The target is an enamine/imine deaminase from Halobacteria.

Target sequence: MEPVTTDDAPSFTDLYSLPIGQGMIHGETLHAVQLAGDPETGEIVGDTMSEQTEQTLDNIEATLEAGGSSFDDVIKVTVYVTDLDSFDAFNDVYEQYVSEPYPVRCVVEVSNLAATAMVEVAVEAAV

Starting minibinder sequence: GEYTEYPVLEEFFITPSGKLVEIEIYVEEVEEGDETKYDAKAEFYLYDENGEEVTDNEKAKGVLPFTYNEPLTEEKLQRALATTKKVVNRRFR

Computed backbone of the complex, before any changes:
């Protein structure tokens, strides 16, 4: 297993001493999970789905790049949102990060996410 | 409700790739049950080297929605603009 780290995404280990890695490579797969944390402070950026999605996907992209991957190598995307009524806003931003052939994807509404997060995204990417 | 007839914010900018883009933000109040929501929509339009809007390509324009539970402030409008610029920079890279 190989941890992936970058200064271009929040590190909750470095910022808050939390047991949360940025990315992990095992075998031929990079795993990354992010929410809309500011890369320097970890505080959630934005109070709309469009704003938080943009920051979340930038954080994922930075993690992918640090692991030698990219959104073109993403095979699976799991999306947790606090309100499915905001799905169109999520999707309008998301479509700027992915290209055909698209990764498989699921979107799930959950009761709560950490702090004021409206969205959290997990990806699996080839390396 | 209805979006404002004129944009409350309008800006032209040059992307890192040298593309000229216009962003217009319109706002409306929307009643949902007993609550009021405040919507902004950021429309963006690509312009060609002659300064004319590109109209023959559906990908040369778009809309990005922002929904708020509180009234729009100048700070919120500037954040919506900044987010839209990042999305536009990706679209037209």
């Amino acid at each position: 297993m190989e941890p992936v780290t970058t200064d271009d995404a929040p590190s909750f280990t470095d910022l808050y001493s939390l047991p949360i890695g940025q990315g992990m490579i095992h075998g031929e797969t990079l795993h990354a999970v992010q929410l809309a944390g500011d890369p320097e402070t970890g505080e959630i950026v934005g109070d709309t789905m469009s704003e938080q999605t943009e920051q979340t996907l930038d954080n994922i992209e930075a993690t992918l790049e640090a692991g030698g991957s990219s959104f073109d190598d993403v095979i699976k995307v799991t999306v947790y949102v606090t309100d499915l009524d905001s799905f169109d806003a999520f999707n309008d931003v998301y479509e700027q990060y992915v290209s055909e052939p698209y990764p498989v994807r699921c979107v799930v509404e959950v009761s709560n996410l950490a702090a004021t997060a409206m969205v959290e995204v997990a990806v699996e990417a080839a390396v | 409700g209805e979006y404002t007839e004129y944009p409350v914010l309008e800006e032209f900018f040059i992307t890192p790739s040298g593309k000229l883009v216009e962003i217009e933000i319109y706002v409306e109040e929307v009643e949902e049950g007993d609550e009021t929501k405040y919507d902004a929509k950021a429309e963006f339009y690509l312009y060609d080297e002659n300064g004319e809007e590109v109209t023959d390509n559906e990908k040369a324009k778009g809309v990005l929605p922002f929904t708020y539970n509180e009234p729009l402030t100048e700070e919120k409008l500037q954040r919506a603009l900044a987010t839209t610029k990042k999305v536009v920079n990706r679209r037209f890279r």

All the structures and binding effects described here are computed predictions, and none has been measured.

## Step 1: p.Thr67Ser

The predicted effect of p.Thr67Ser on binding is essentially none. Binder Thr67, on strand 4, only grazes the target's loop residues Asp47 and Thr48, and serine does the same. The lost methyl group seems to matter little here, and the starting sequence remains the best design so far.

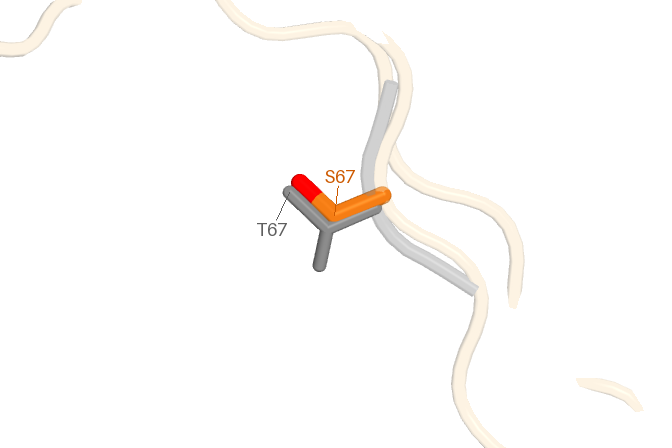
Close-up of p.Thr67Ser, with the old side chain gray and the new one orange; target residues, blue in these close-ups, are too distant to appear here. The close-ups each come from a single predicted structure, whose polar contacts are dashed; only those that persist from model to model count as bonds in the text.

## Step 2: p.Leu64Met and p.Thr67Gly

According to the prediction, p.Leu64Met with p.Thr67Gly makes the binder much worse at holding the target. Beforehand, these strand 4 residues lie at the interface's edge, Leu64 near target Asp92 and Val93, and Thr67 near the target loop. Afterwards, the binder cannot be placed reliably. Glycine may loosen the strand, but either change could be responsible, and both are dropped.

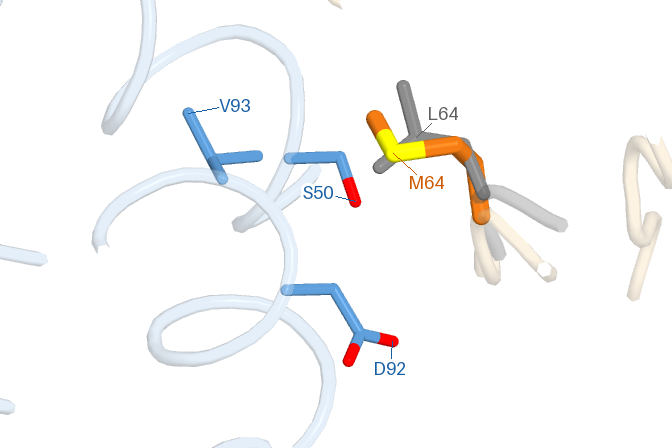
Close-up of p.Leu64Met with target Ser50, Asp92 and Val93.

## Step 3: p.Tyr68Asn

In the binder, p.Tyr68Asn is expected to lower affinity for the target. Tyr68, on strand 4, rests against target Asp47 and Thr48, whereas the asparagine variant has no dependable bound structure. A small polar amide probably cannot cover this loop as a ring does, so the change is discarded.

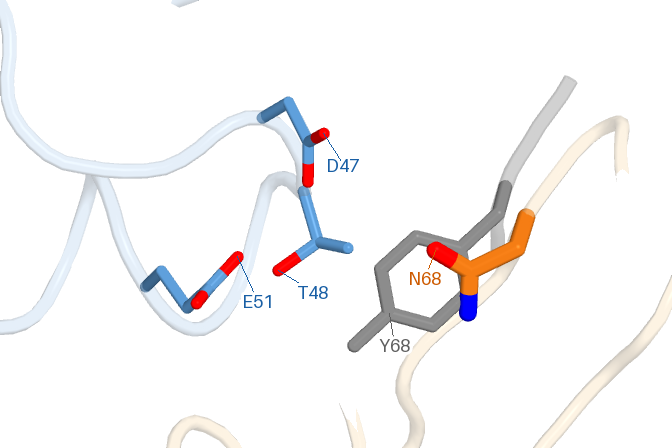
Close-up of p.Tyr68Asn with target Asp47, Thr48 and Glu51.

## Step 4: p.Phe66Leu

Put simply, p.Phe66Leu is predicted to make this binder stick far less tightly. Phe66 reaches from strand 4 to target Thr48, Ser50 and Glu51, where the loop meets a helix. With leucine, no convincing complex emerges, suggesting that hydrophobicity alone cannot replace the broad, flat ring. Phenylalanine stays.

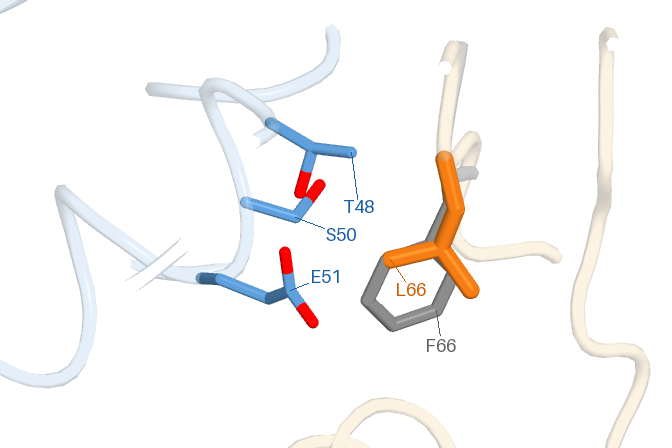
Close-up of p.Phe66Leu with target Thr48, Ser50 and Glu51.

## Step 5: p.Val87Ile and p.Arg91Lys

Here's my read on p.Val87Ile with p.Arg91Lys: a predicted gain in affinity. Both sit on the binder's helix 1. Valine contacts target Val93 and Gln96, while the larger isoleucine spans Glu54 and Gln96. Arginine forms a salt bridge with target Glu95 and a hydrogen bond to Gln96, while lysine simply leans on Gln96.

Better filling between the target helices may outweigh the lost polar contacts, but neither change is tested alone. Both go into the best design so far.

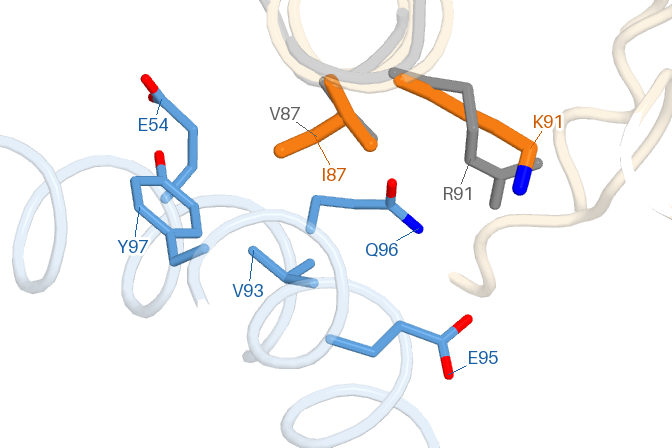
Close-up of p.Val87Ile and p.Arg91Lys with target Glu54, Val93, Glu95, Gln96 and Tyr97.

## Step 6: p.Thr83Arg

After p.Thr83Arg, modelled binding deteriorates sharply. Binder Thr83, on helix 1, sits against target Glu51 and Glu54. Arginine looks like a natural partner for those acids, yet the variant has no reliable placement. The likely problem is too little room for a long side chain, and threonine is kept.

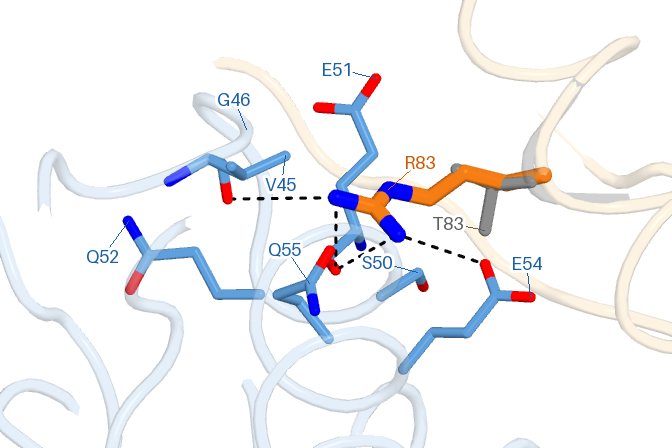
Close-up of p.Thr83Arg with target residues including Ser50, Glu51, Glu54 and Gln55.

## Step 7: p.Tyr68Phe

The predicted effect of p.Tyr68Phe on binding is an increase. Without its hydroxyl, this strand 4 ring still lies against target Thr48 but no longer against Asp47. Taken with the asparagine result, that suggests the ring is the useful part, while the hydroxyl may cost more to strip of water than it repays. Phe68 is carried forward.

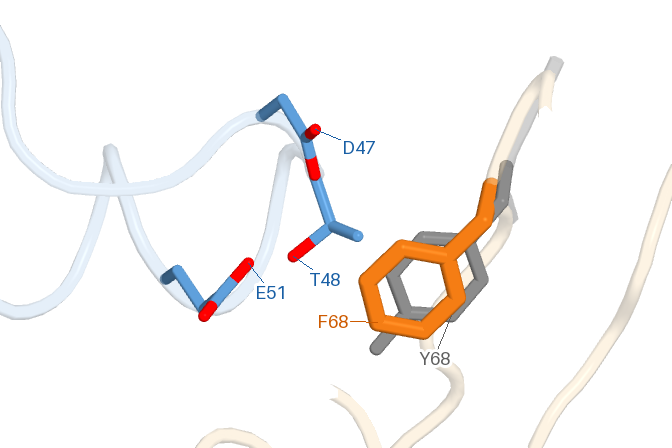
Close-up of p.Tyr68Phe with target Asp47, Thr48 and Glu51.

## Step 8: p.Thr67Ser

According to the prediction, p.Thr67Ser now makes the binder worse at holding the target. Threonine skims target Asp47 and Thr48, and serine skims only Thr48, a difference too small to explain the loss. A change that is neutral in the starting sequence need not stay neutral once other residues differ. Thr67 remains.

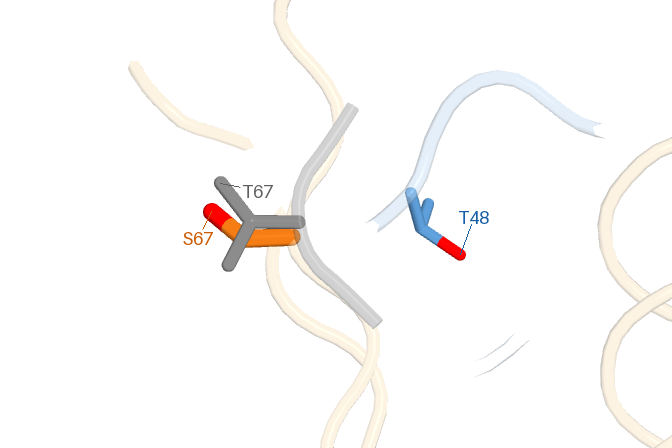
Close-up of p.Thr67Ser with target Thr48.

## Step 9: p.Pro65Lys

The change p.Pro65Lys is expected to raise affinity for the target. This strand 4 position keeps its backbone hydrogen bond to target Ser50 but gives up contact with Ala89. Binder Glu32 also ends up near the like-charged target Asp85.

Those contacts don't explain a gain. Possibly the strand is more regular without proline, or a positive charge suits this acidic surface. Lys65 joins the best design so far.

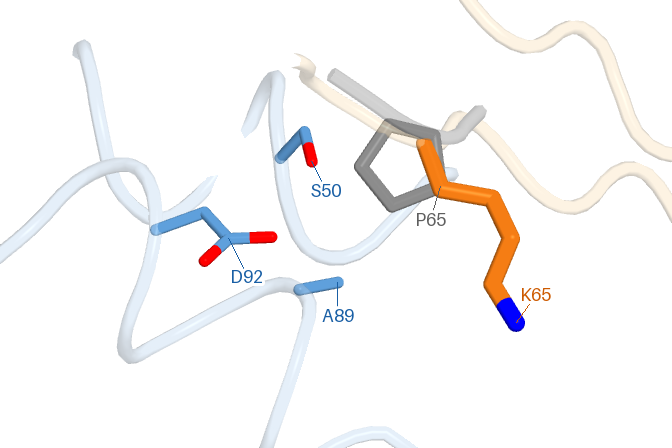
Close-up of p.Pro65Lys with target Ser50, Ala89 and Asp92.

## Step 10: p.Leu64His and p.Thr83Tyr

In short, p.Leu64His with p.Thr83Tyr is predicted to make the binder stick much less tightly. In the best design so far, Leu64 touches target Asp92, and Thr83 meets target Glu51 and Glu54. The variant gives no trustworthy complex. Crowding by tyrosine would match the arginine result at position 83, though histidine may contribute too. Neither is kept.

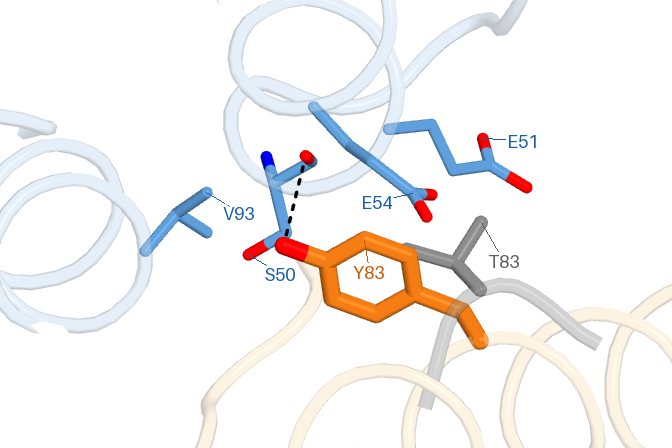
Close-up of p.Thr83Tyr with target Ser50, Glu51, Glu54 and Val93.

## Step 11: p.Arg79Lys

My read on p.Arg79Lys is a computed loss in affinity. From helix 1, Arg79 forms salt bridges with target Asp47 and Glu51 and lies along Glu51. Lysine keeps the charge but hardly reaches Glu51, and a new contact between binder Phe68 and target Asp47 does not compensate. Arginine's longer reach and forked tip probably let it span both acids, and it stays.

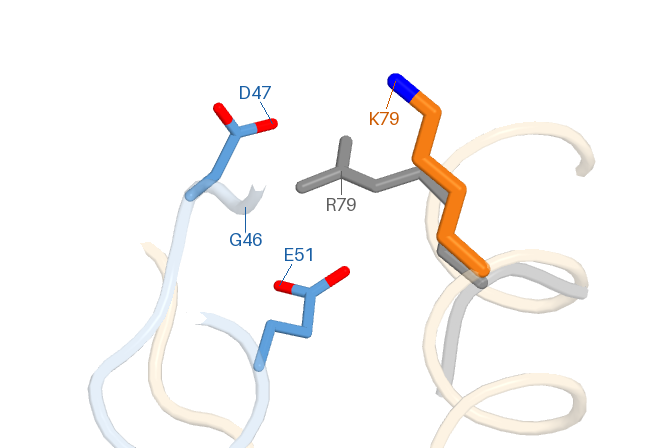
Close-up of p.Arg79Lys with target Gly46, Asp47 and Glu51.

## Step 12: p.Leu64Val and p.Phe66Arg

With p.Leu64Val and p.Phe66Arg, predicted binding deteriorates badly. The original strand 4 residues cover target Asp92 (from Leu64) and Thr48, Ser50 and Glu51 (from Phe66), but the variant's position on the target is uncertain. Given step 4, I suspect the missing ring, although this pair cannot establish that. Both changes are dropped.

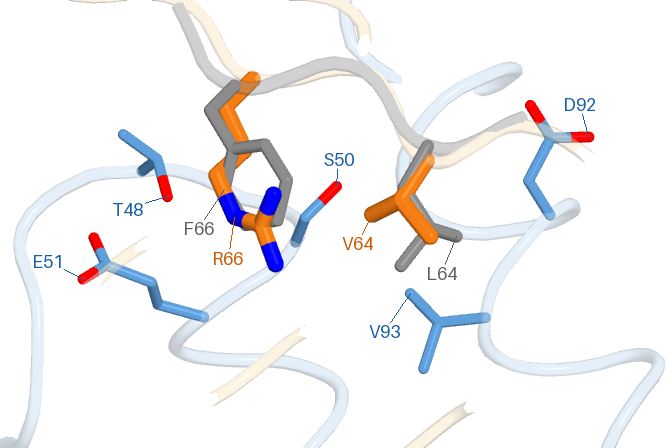
Close-up of p.Phe66Arg and p.Leu64Val, overlaid on the earlier design's pose, with target Thr48, Ser50, Glu51, Asp92 and Val93.

## Step 13: p.Phe66Met

The predicted effect of p.Phe66Met on binding is a large decrease. The ring's fit against target Thr48, Ser50 and Glu51 gives way to a poorly defined complex. Methionine is hydrophobic and fairly large, but its flexible chain presumably cannot supply the same rigid face. The best design so far is unchanged.

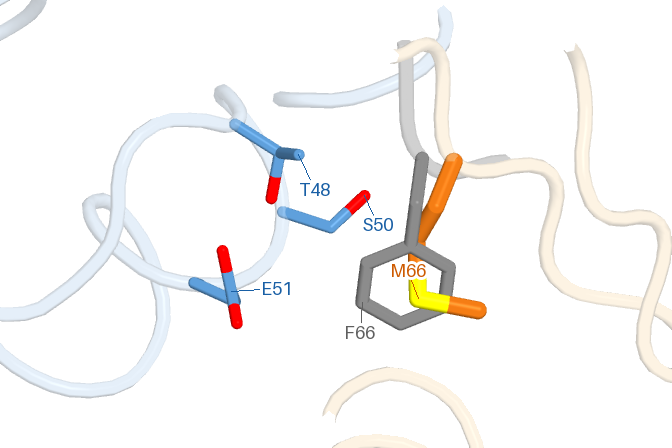
Close-up of p.Phe66Met with target Thr48, Ser50 and Glu51.

## Step 14: p.Ile87Lys

The prediction has p.Ile87Lys making the binder far worse at holding the target. Ile87, on helix 1, nestles between target Glu54 and Gln96, and with lysine there is no credible bound arrangement. Despite the nearby acid, this spot seems to need compact hydrophobic bulk, perhaps because a charge would be partly buried. Isoleucine is retained.

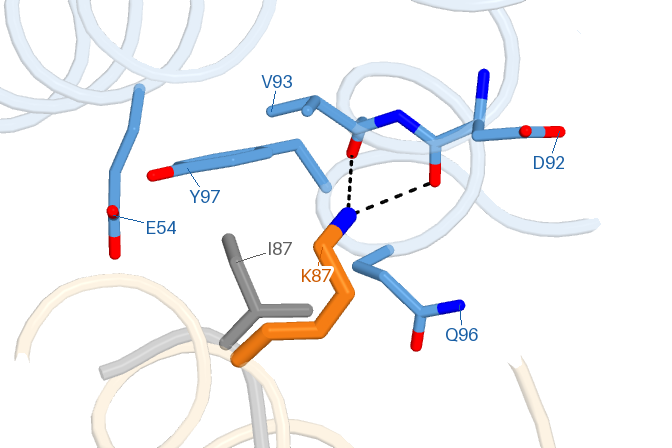
Close-up of p.Ile87Lys with target Glu54, Asp92, Val93, Gln96 and Tyr97.

## Step 15: p.Phe66Arg

On its own, p.Phe66Arg is expected to lower affinity greatly. Replacing the ring that covers target Thr48, Ser50 and Glu51 again leaves the binder without a reliable placement. This change is therefore enough to produce a loss like that in step 12, while the effect of p.Leu64Val remains unknown. Phe66 stays.

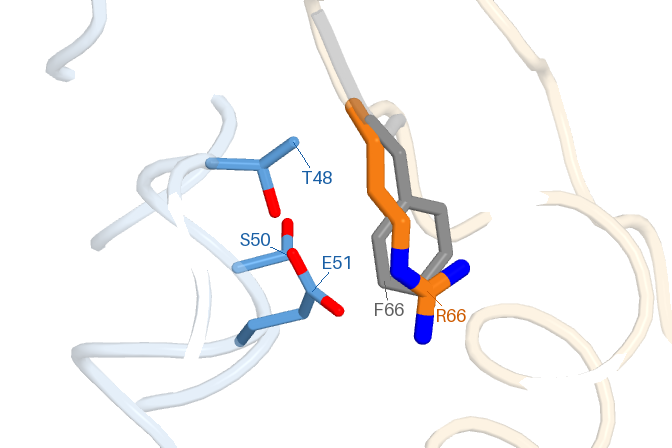
Close-up of p.Phe66Arg, overlaid on the earlier design's pose, with target Thr48, Ser50 and Glu51.

## Step 16: p.Arg79Leu

Put simply, p.Arg79Leu makes the modelled binder stick far less tightly. Leucine cannot reproduce arginine's salt bridges to target Asp47 and Glu51, and no well-defined complex results. The milder loss with lysine suggests that both charge and geometry count at this helix 1 position. Arg79 is kept.

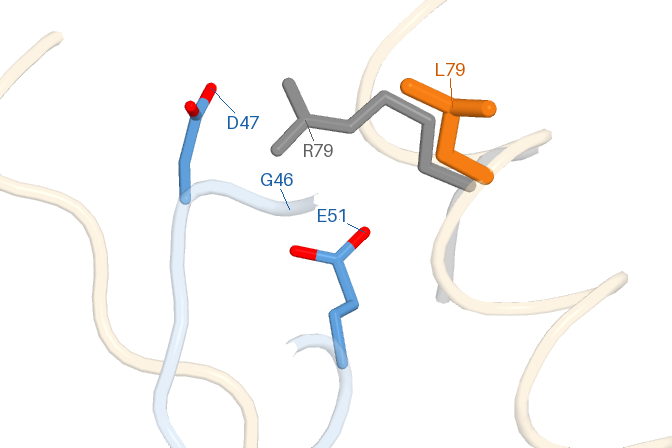
Close-up of p.Arg79Leu with target Gly46, Asp47 and Glu51.

## Step 17: p.Phe66Val

Here's how I read p.Phe66Val: a large predicted loss in affinity. Valine still touches target Thr48 and Ser50 but misses Glu51. On the binder's helix, Arg79 stops lying along target Glu51, Lys86 loses its salt bridge to target Glu54, and Arg90 no longer rests on target Gln96.

Binder Lys65 gains a backbone hydrogen bond to target Asp92, and binder Ile87 picks up target Val93, but these fall short. The ring may help seat the whole interface, and it remains in place.

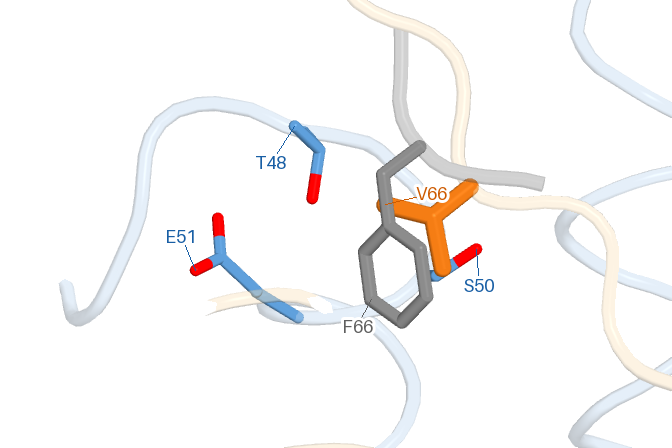
Close-up of p.Phe66Val with target Thr48, Ser50 and Glu51.

## Step 18: p.Arg90Phe

After p.Arg90Phe, predicted binding improves. Arg90, on helix 1, makes a salt bridge with target Glu61, hydrogen-bonds to the backbone of Gln96, and lies against Gln96 and Tyr97. Phenylalanine gives up the polar bonds and settles against Glu61 and Tyr97.

Elsewhere, binder Phe44 on strand 3 now meets target Gln96, and binder Ile87 reaches target Val93. Binder Glu32 is no longer close to target Asp85, while binder Phe66 loses target Thr48. Better nonpolar packing and less repulsion plausibly outweigh the losses, and Phe90 is adopted.

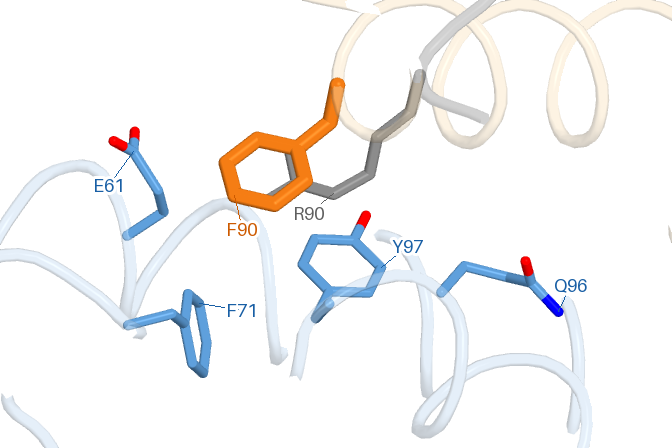
Close-up of p.Arg90Phe with target Glu61, Phe71, Gln96 and Tyr97.

## The resulting design

The best design overall carries p.Pro65Lys, p.Tyr68Phe, p.Val87Ile, p.Arg90Phe and p.Arg91Lys. It is predicted to bind far better than the starting design, with a confidently modelled interface.

Final sequence: GEYTEYPVLEEFFITPSGKLVEIEIYVEEVEEGDETKYDAKAEFYLYDENGEEVTDNEKAKGVLKFTFNEPLTEEKLQRALATTKKIVNFKFR

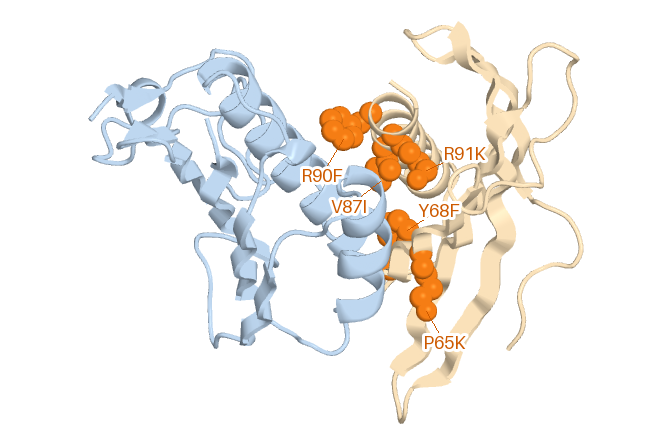
The whole final complex, with the target pale blue, the binder pale orange and the side chains that differ from the start as orange spheres.

## What this target wants

On the binder's strand 4, the predictions favor phenylalanine at position 66, against target Ser50 and Glu51, and at position 68, against target Thr48. Position 65 supplies a backbone hydrogen bond to target Ser50 and does better as lysine than as proline. Binder Leu64 covers target Asp92 and Val93, but it is never changed alone, so its requirements remain open.

On helix 1, they favor arginine at 79 to bridge target Asp47 and Glu51, a small residue such as threonine at 83, and phenylalanine at 90 beside target Tyr97. Position 87 suits a branched hydrophobic residue among target Glu54, Val93 and Gln96, although isoleucine's benefit is seen only together with binder Lys91. Binder Lys86 pairs with target Glu54 but is untested.

The predictions argue against replacing the rings at 66 or 68 with nonaromatic side chains, shortening or neutralizing Arg79, crowding position 83, or putting lysine at 87. Acidic as this site is, a nearby target glutamate is not reason enough to put a positive charge where the binder relies on close packing.